# A nanobody against a betaproteobacterial nucleotide pyrophosphohydrolase

An aspartate on a helix, flanked by alanine, leucine and phenylalanine side chains, marks this site on a nucleotide pyrophosphohydrolase from Betaproteobacteria. The binder is a nanobody (VHH) that meets the site with its three CDR loops and part of its framework. All structures and effects on binding described here are computed, not measured in a laboratory.

Target sequence, possibly a single domain: MATDELRKSWKRTEAFLLDARAHLSEAAEAISADEIAEFDGYLKHNELELALDALEAAFEKSELESWRVLELMALAAASMRLTDRQDRYDERLTKARGWKYQTVLKDA

Starting nanobody: QVQLVESGGGLVQAGGSLRLSCAASGFTSSLRSLYWYRQAPGKEREWVAAIFFKYDITEYADSVKGRFTISRDNAKNTVYLQMNSLKPEDTAVYYCYVFDKGDYWGQGTQVTVSA

Structure prediction before any mutation:
């Protein structure tokens, strides 16, 4: 059984991923249907890193870029301690907004 | 369609407190999150705090962590930002923001913290 702290961490990551997922437009959903199906399946089975991978692929395939989505993906990566991915999202976010961004998420 | 109305701003001395409110209406279904941003004169708009409604997850920018608390009233679709131990550098227009098939910003409420 997972600990309460681990479950709290999963819920946090899930909240970030679901909010980012909601940013796909109707057109993007049509284009990225396969990636969305993968995301839903991975999220259902608590495969959070794979869910993030699928979500990123969905945004790339639909050529959709949003500073909000980059913030949410960075938060999700930080929540999963994926430091390299977090840094890459923050770098992309900095370029999109024209000033330095550092996403900060304290460990539980 | 979606409307966000901030209130609660004002003038306060350093060390004081204010509570901002954001009332949300007109959204298509349940909102997933609500964010507070702020913008000081001559600066870019910056994130301050967020609440994610599914599990009431709250997150804060480092500059406000420990001083600001975001919360909500489930019955009123209202989110609050309690700001304690205010500093002159907290002076800004504070905006609430949501996404519901598009970006929606409130009109902003001015917070001025005097030394």
């Amino acid at each position: 059984m997972a600990t309460d702290e681990l479950r709290k961490s999963w819920k946090r990551t899930e909240a970030f991923l679901l909010d980012a997922r909601a940013h796909l437009s109707e057109a993007a959903e049509a284009i990225s249907a396969d990636e969305i199906a993968e995301f839903d399946g991975y999220l259902k089975h608590n495969e959070l890193e794979l869910a993030l991978d699928a979500l990123e692929a969905a945004f790339e395939k639909s050529e959709l870029e949003s500073w909000r989505v980059l913030e949410l993906m960075a938060l999700a990566a930080a929540s999963m301690r994926l430091t390299d991915r977090q840094d890459r999202y923050d770098e992309r976010l900095t370029k999109a907004r024209g000033w330095k961004y550092q996403t900060v998420l304290k460990d539980a | 369609q979606v409307q966000l109305v901030e209130s609660g701003g004002g003038l306060v001395q350093a060390g004081g407190s204010l509570r901002l409110s954001c009332a949300a209406s007109g959204f298509t279904s349940s909102l997933r999150s609500l964010y507070w941003y702020r913008q000081a004169p001559g600066k870019e708009r910056e994130w301050v705090a967020a609440i994610f409604f599914k599990y009431d997850i709250t997150e804060y920018a480092d500059s406000v962590k420990g001083r600001f608390t975001i919360s909500r009233d489930n019955a009123k679709n209202t989110v609050y930002l309690q700001m304690n131990s205010l500093k002159p550098e907290d002076t800004a227009v504070y905006y609430c923001y949501v996404f519901d098939k598009g970006d929606y910003w409130g009109q902003g409420t001015q917070v001025t913290v005097s030394a």

The aspartate is target D19. Numbering is sequential along each chain and follows no antibody scheme. Each round edits the current lead, initially the starting nanobody, and is judged against it.

## Round 1: F52Y and Y55F

Both edits fall in the binder's CDR2. F52 rests against target A15, F16, D19 and L72, while Y55 lies against target K11 and E14 and hydrogen-bonds to E14. Predicted binding under this pair is severely impaired, and no reliable pose emerges. One ring gains a hydroxyl in largely nonpolar surroundings and the other loses its hydrogen-bonding group, so either could be responsible.

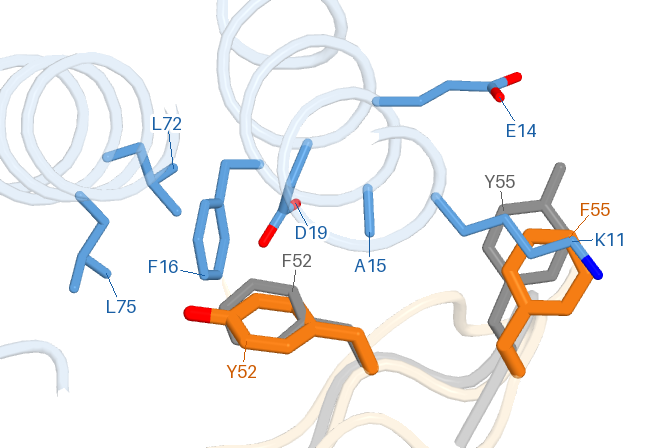
F52Y and Y55F are overlaid on the earlier pose near target E14, F16 and D19, with old side chains gray, new ones orange and target residues blue. The close-ups each come from a single predicted structure, whose polar contacts are dashed; the text counts only contacts that most of the models share.

## Round 2: F52Y and K54N

F52Y returns with an edit to binder K54, a CDR2 residue that forms a salt bridge with target E14 and touches L18. With both in place, modelled binding is much weaker than for the current lead. The nanobody has no dependable placement. Asparagine lacks lysine's charge and reach, but its effect cannot be separated from that of F52Y.

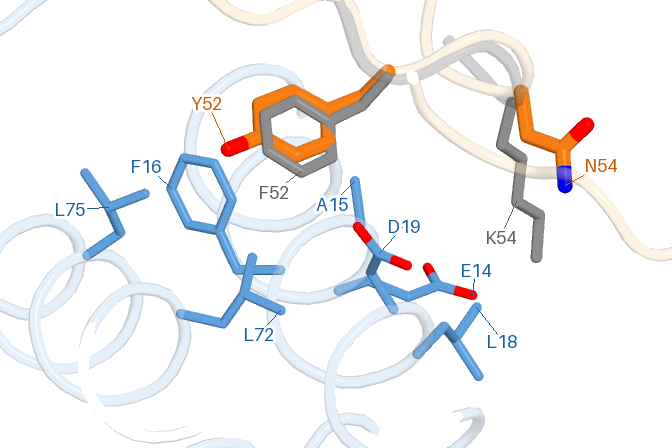
F52Y and K54N are superposed on the earlier pose beside target E14, F16 and L18.

## Round 3: Y35I and F99L

Binder Y35, in CDR1, hydrogen-bonds to target D19 and R68 and leans on R68. F99, in CDR3, contacts target H23. The pair falls far behind the current lead in predicted binding, leaving the pose uncertain. Isoleucine cannot make the tyrosine's hydrogen bonds and leucine offers histidine no flat ring, so both edits are plausible causes.

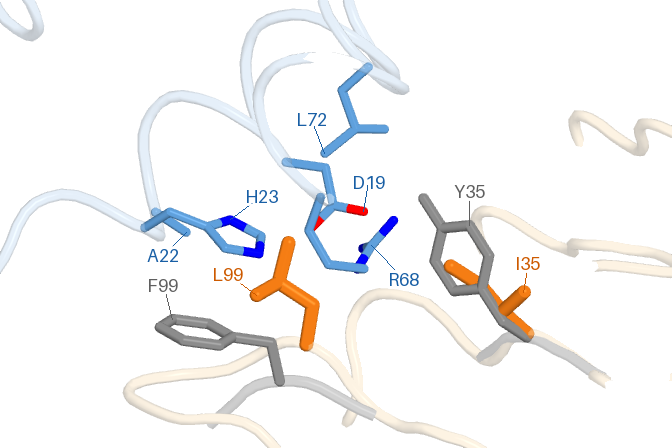
Y35I and F99L appear on the earlier pose with target D19, H23 and R68.

## Round 4: S33N

Binder S33, in CDR1, hydrogen-bonds to target D19. Under S33N alone, computed binding is sharply impaired, and no convincing complex forms. Asparagine can also donate a hydrogen bond, so polarity appears insufficient. The position probably needs serine's small size and short reach to the carboxylate.

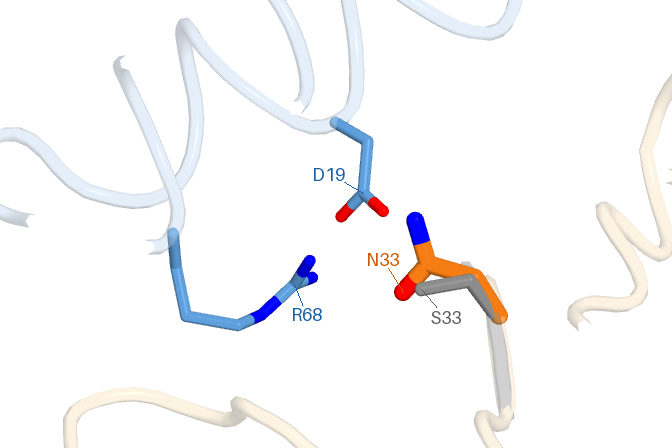
S33N is laid onto the earlier pose near target D19 and R68.

## Round 5: S33N and Y55V

The same edit to the binder's D19 partner is combined with valine in place of Y55, which touches target K11 and E14. With these edits, binding is expected to be far weaker than for the current lead. The pose is again unresolved. S33N does this by itself, so the round shows only that valine fails to rescue it.

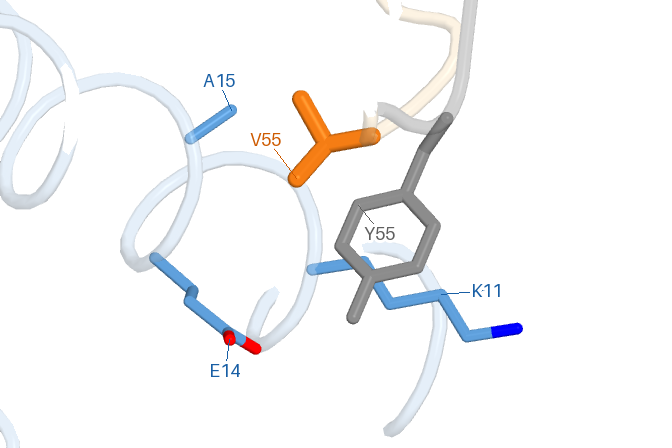
Y55V is set on the earlier pose beside target K11, E14 and A15.

## Round 6: S33V and F52M

These edits replace two binder residues that meet target D19: the hydrogen-bonding serine and the phenylalanine that also covers A15, F16 and L72. The variant greatly underperforms the current lead in modelled binding and has no trustworthy pose. Valine has no hydroxyl, and methionine trades a rigid ring for a flexible chain. Both may contribute.

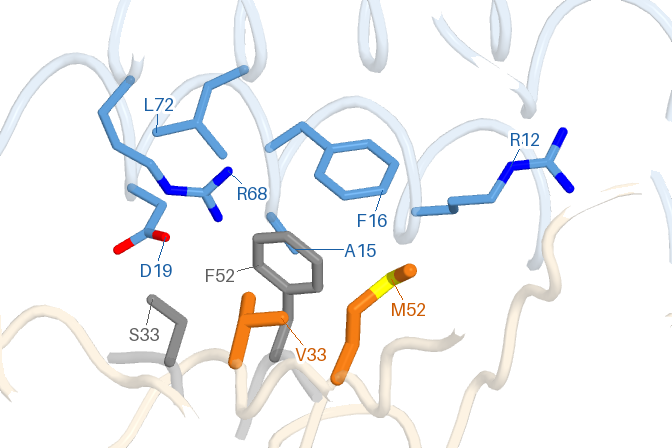
S33V and F52M are shown among target A15, F16, D19 and L72.

## Round 7: S33L and Y55Q

Leucine replaces binder S33 at target D19, and glutamine replaces Y55 at target K11 and E14. Predicted binding under the pair is heavily impaired, with no settled orientation. A bulky hydrocarbon beside a carboxylate is a likely liability, consistent with the other serine replacements, though glutamine's share is unknown.

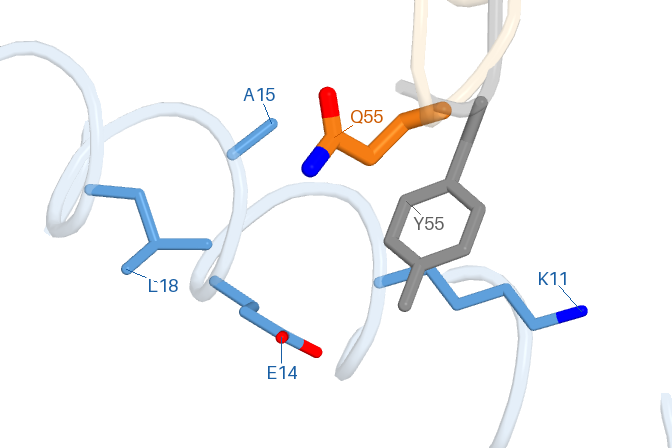
Y55Q is overlaid on the earlier pose near target K11, E14 and L18.

## Round 8: Y55E

Binder Y55, which touches target K11 and hydrogen-bonds to E14, becomes glutamate. With Y55E in place, predicted binding is much stronger than for the current lead, and the edit is carried forward.

E55 forms a salt bridge with target K11, and the pose shifts. Binder R32 turns its contact with D19 into a salt bridge and reaches L18. Y35 gains target L72 but loses its hydrogen bond to R68, while F52 leaves L72. The benefit may come from the new charge pair, from the reseating around D19, or from both.

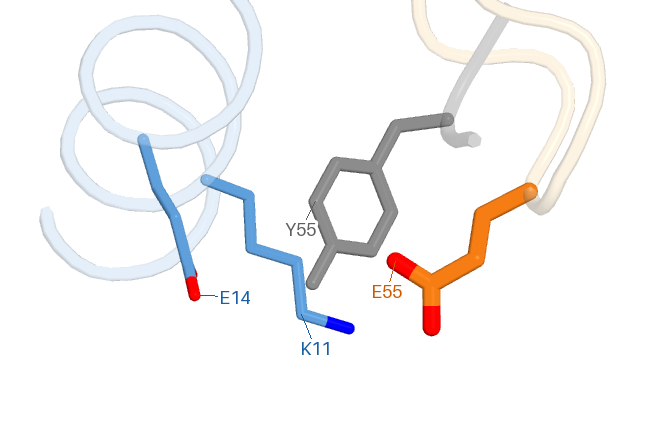
Y55E is shown with target K11 and E14.

## Round 9: F99I

In the new lead, binder F99 still rests on target H23. The isoleucine variant trails the current lead by a wide margin in computed binding.

I99 touches target D19, A22 and H23 in a shifted pose. Binder Y97 gains a hydrogen bond to H23 and W105 meets R68, but Y35 slides from R68 toward D19 and the E55–K11 bridge opens. Touching more residues does not guarantee a better fit: the flat ring may seat the nanobody in a way that a branched chain cannot.

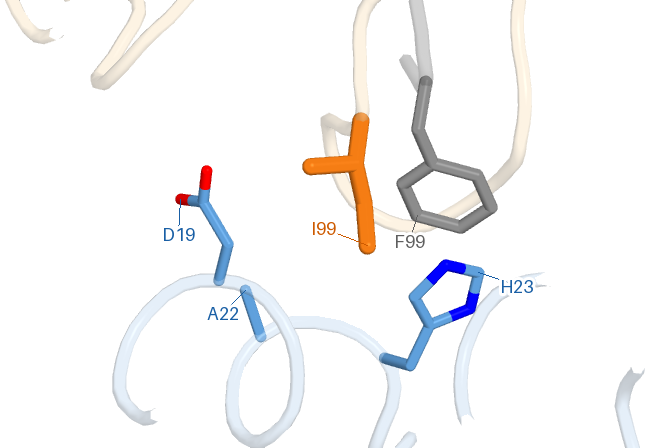
F99I is drawn beside target D19, A22 and H23.

## Round 10: F52Y and E59K

Binder F52 now covers target A15, F16 and D19. E59, also in CDR2, touches target R12 and F16 and forms a salt bridge with R12. Modelled binding under these edits is drastically impaired, and no credible pose remains. Lysine would put a positive charge beside arginine, but the accompanying F52Y prevents a separate verdict.

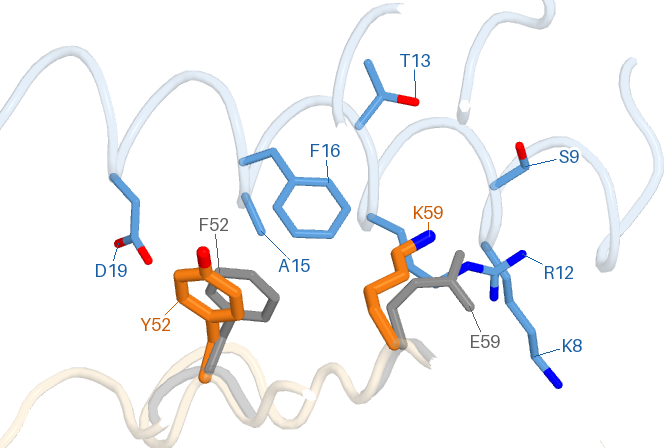
F52Y and E59K are superposed on the earlier pose near target R12, F16 and D19.

## Round 11: S33L and Y35P

Binder S33 and Y35 both hydrogen-bond to target D19, and Y35 also lies against R68 and L72. With both replaced, expected binding is far weaker than for the current lead.

The nanobody adopts a different pose, in which L33 makes a backbone hydrogen bond to target E47 and P35 has no lasting contact. Removing both hydroxyls probably releases it from D19, and proline may also distort the strand.

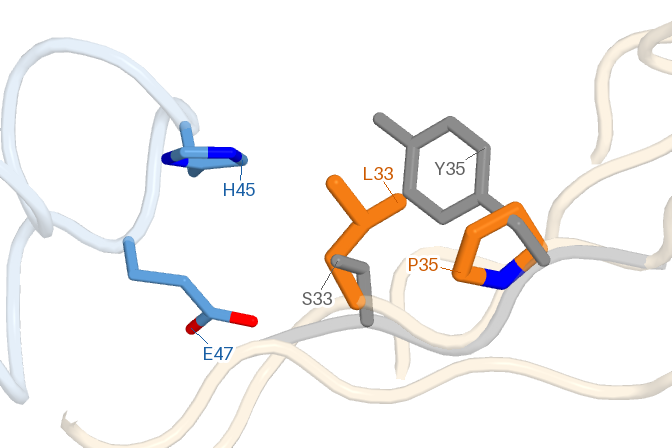
S33L and Y35P are shown near target H45 and E47, with the old binder laid onto the new pose.

## Round 12: F52V and E55D

Both edits shorten binder side chains: F52 over target A15, F16 and D19, and E55, the salt-bridge partner of K11. The pair substantially underperforms the current lead in predicted binding and yields no reliable placement. Valine probably leaves the nonpolar patch underfilled. Aspartate keeps the charge with less reach, and its own effect is unresolved.

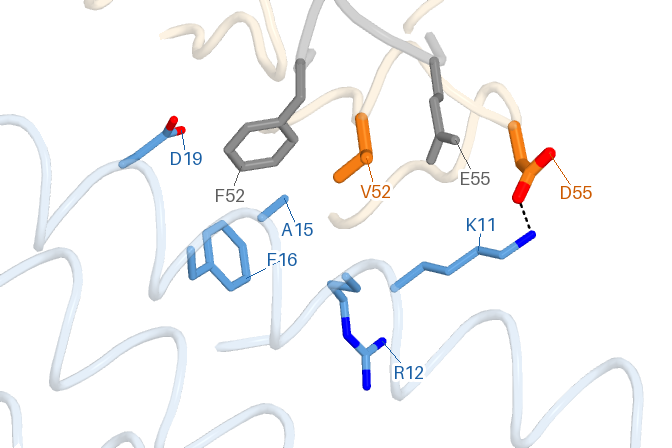
F52V and E55D appear with target K11, A15, F16 and D19.

## Round 13: F52Y

This edit only adds a hydroxyl to the binder ring that covers target A15, F16 and D19. Computed binding under F52Y is severely impaired, with no dependable pose. The edit could therefore account for the losses in rounds 1, 2 and 10 without its partners. Together with the methionine and valine variants, this suggests a snug site shaped for an unsubstituted ring.

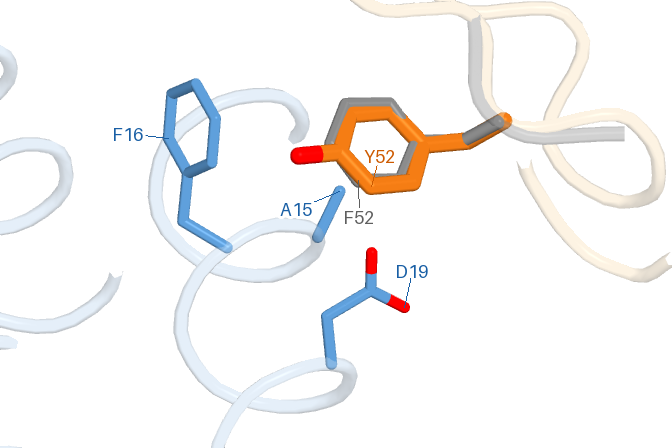
F52Y is laid onto the earlier pose against target A15, F16 and D19.

## Round 14: Y97T

Binder Y97, in CDR3, lies against target W67 and R68 and hydrogen-bonds to R68. With threonine in place, predicted binding is weaker than for the current lead.

T97 retains a hydrogen bond to R68 but loses the packing. As the pose shifts, binder D103 gains a salt bridge with R68, while the Y35–R68 contact and the E55–K11 bridge disappear. Polar contacts apparently do not make up for the ring's broad surface.

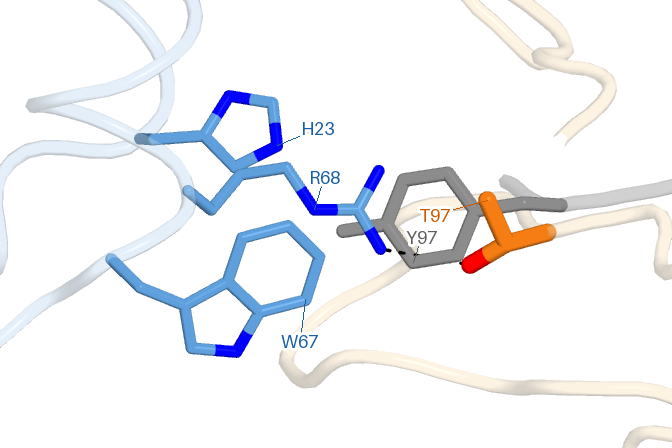
Y97T is shown with target H23, W67 and R68.

## Round 15: R32F

Binder R32, in CDR1, touches target L18 and forms a salt bridge with D19. The phenylalanine variant falls well below the current lead in modelled binding, and its pose is undetermined. A ring might suit L18, but it cannot pair with the carboxylate, which is the likely cost.

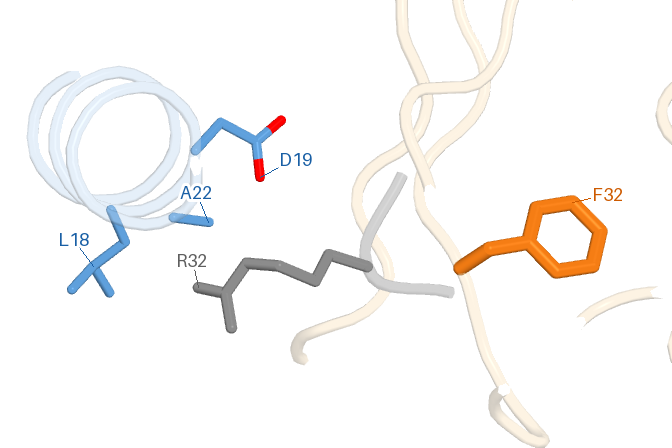
R32F is overlaid on the earlier pose near target L18, D19 and A22.

## Round 16: L31I and I57L

Binder L31, in CDR1, has no persistent target contact, while I57, in CDR2, rests on target K11 and R12. Predicted binding under the pair is improved, and both edits are kept.

I31 also lacks a lasting contact, and L57 only grazes K11, R12 and A15. The pose shifts, losing the E55–K11 bridge, binder E59's contact with F16, and a backbone hydrogen bond from binder R45 to target R97. These contacts do not explain the gain, and neither edit can be credited alone.

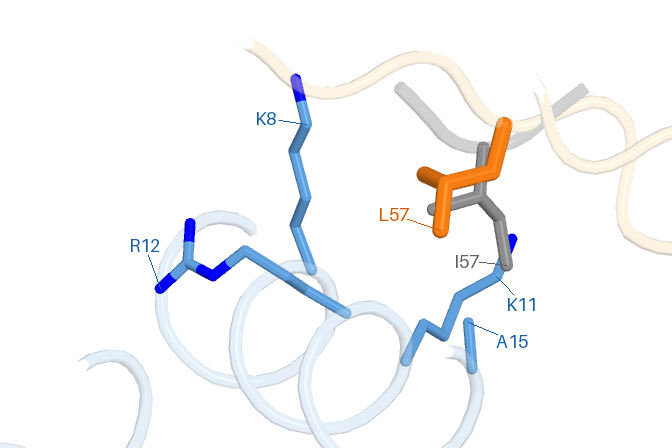
I57L is drawn among target K8, K11, R12 and A15.

## The resulting design

The best design carries L31I, Y55E and I57L. Its predicted binding is far better than that of the start, though the modelled interface is only moderately confident.

Final nanobody: QVQLVESGGGLVQAGGSLRLSCAASGFTSSIRSLYWYRQAPGKEREWVAAIFFKEDLTEYADSVKGRFTISRDNAKNTVYLQMNSLKPEDTAVYYCYVFDKGDYWGQGTQVTVSA

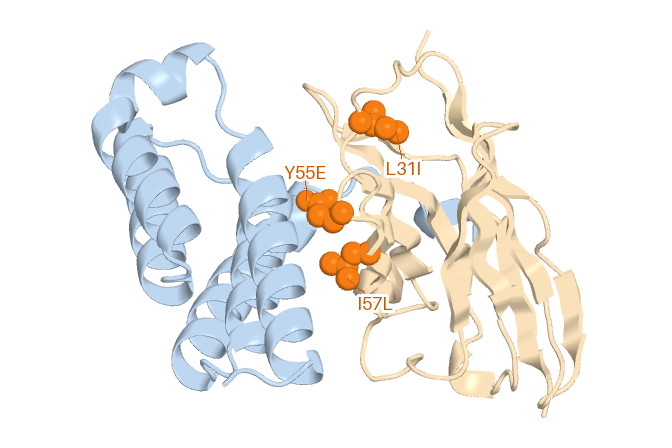
The final complex shows the target in pale blue, the binder in pale orange and the side chains that differ from the start as orange spheres.

## What the target wants

The predictions favor a binder that surrounds target D19 with complementary groups: arginine at binder position 32 for the salt bridge, and serine at 33 and tyrosine at 35 for hydrogen bonds. They also favor aromatic rings, with phenylalanine at 52 over target A15 and F16, phenylalanine at 99 against H23, and tyrosine at 97 on R68. The support for Y35 comes only from paired edits.

Glutamate at binder 55 brings the largest predicted gain, but its bridge to K11 is absent from the final model and appears dispensable. Isoleucine at 31 and leucine at 57 are favored as a pair. Binder E59 retains its salt bridge to R12, with K65 close enough to that arginine for possible repulsion.

The binder's framework completes the interface, although no round tests it. Y37 meets target W67, R68 and E71, W47 covers F16 and L75, Y95 touches V104, and W105 rests on W67.

The predictions argue against enlarging S33, adding a hydroxyl to F52, removing the charge of R32, or replacing the interface rings at 52, 97 and 99 with smaller nonaromatic side chains.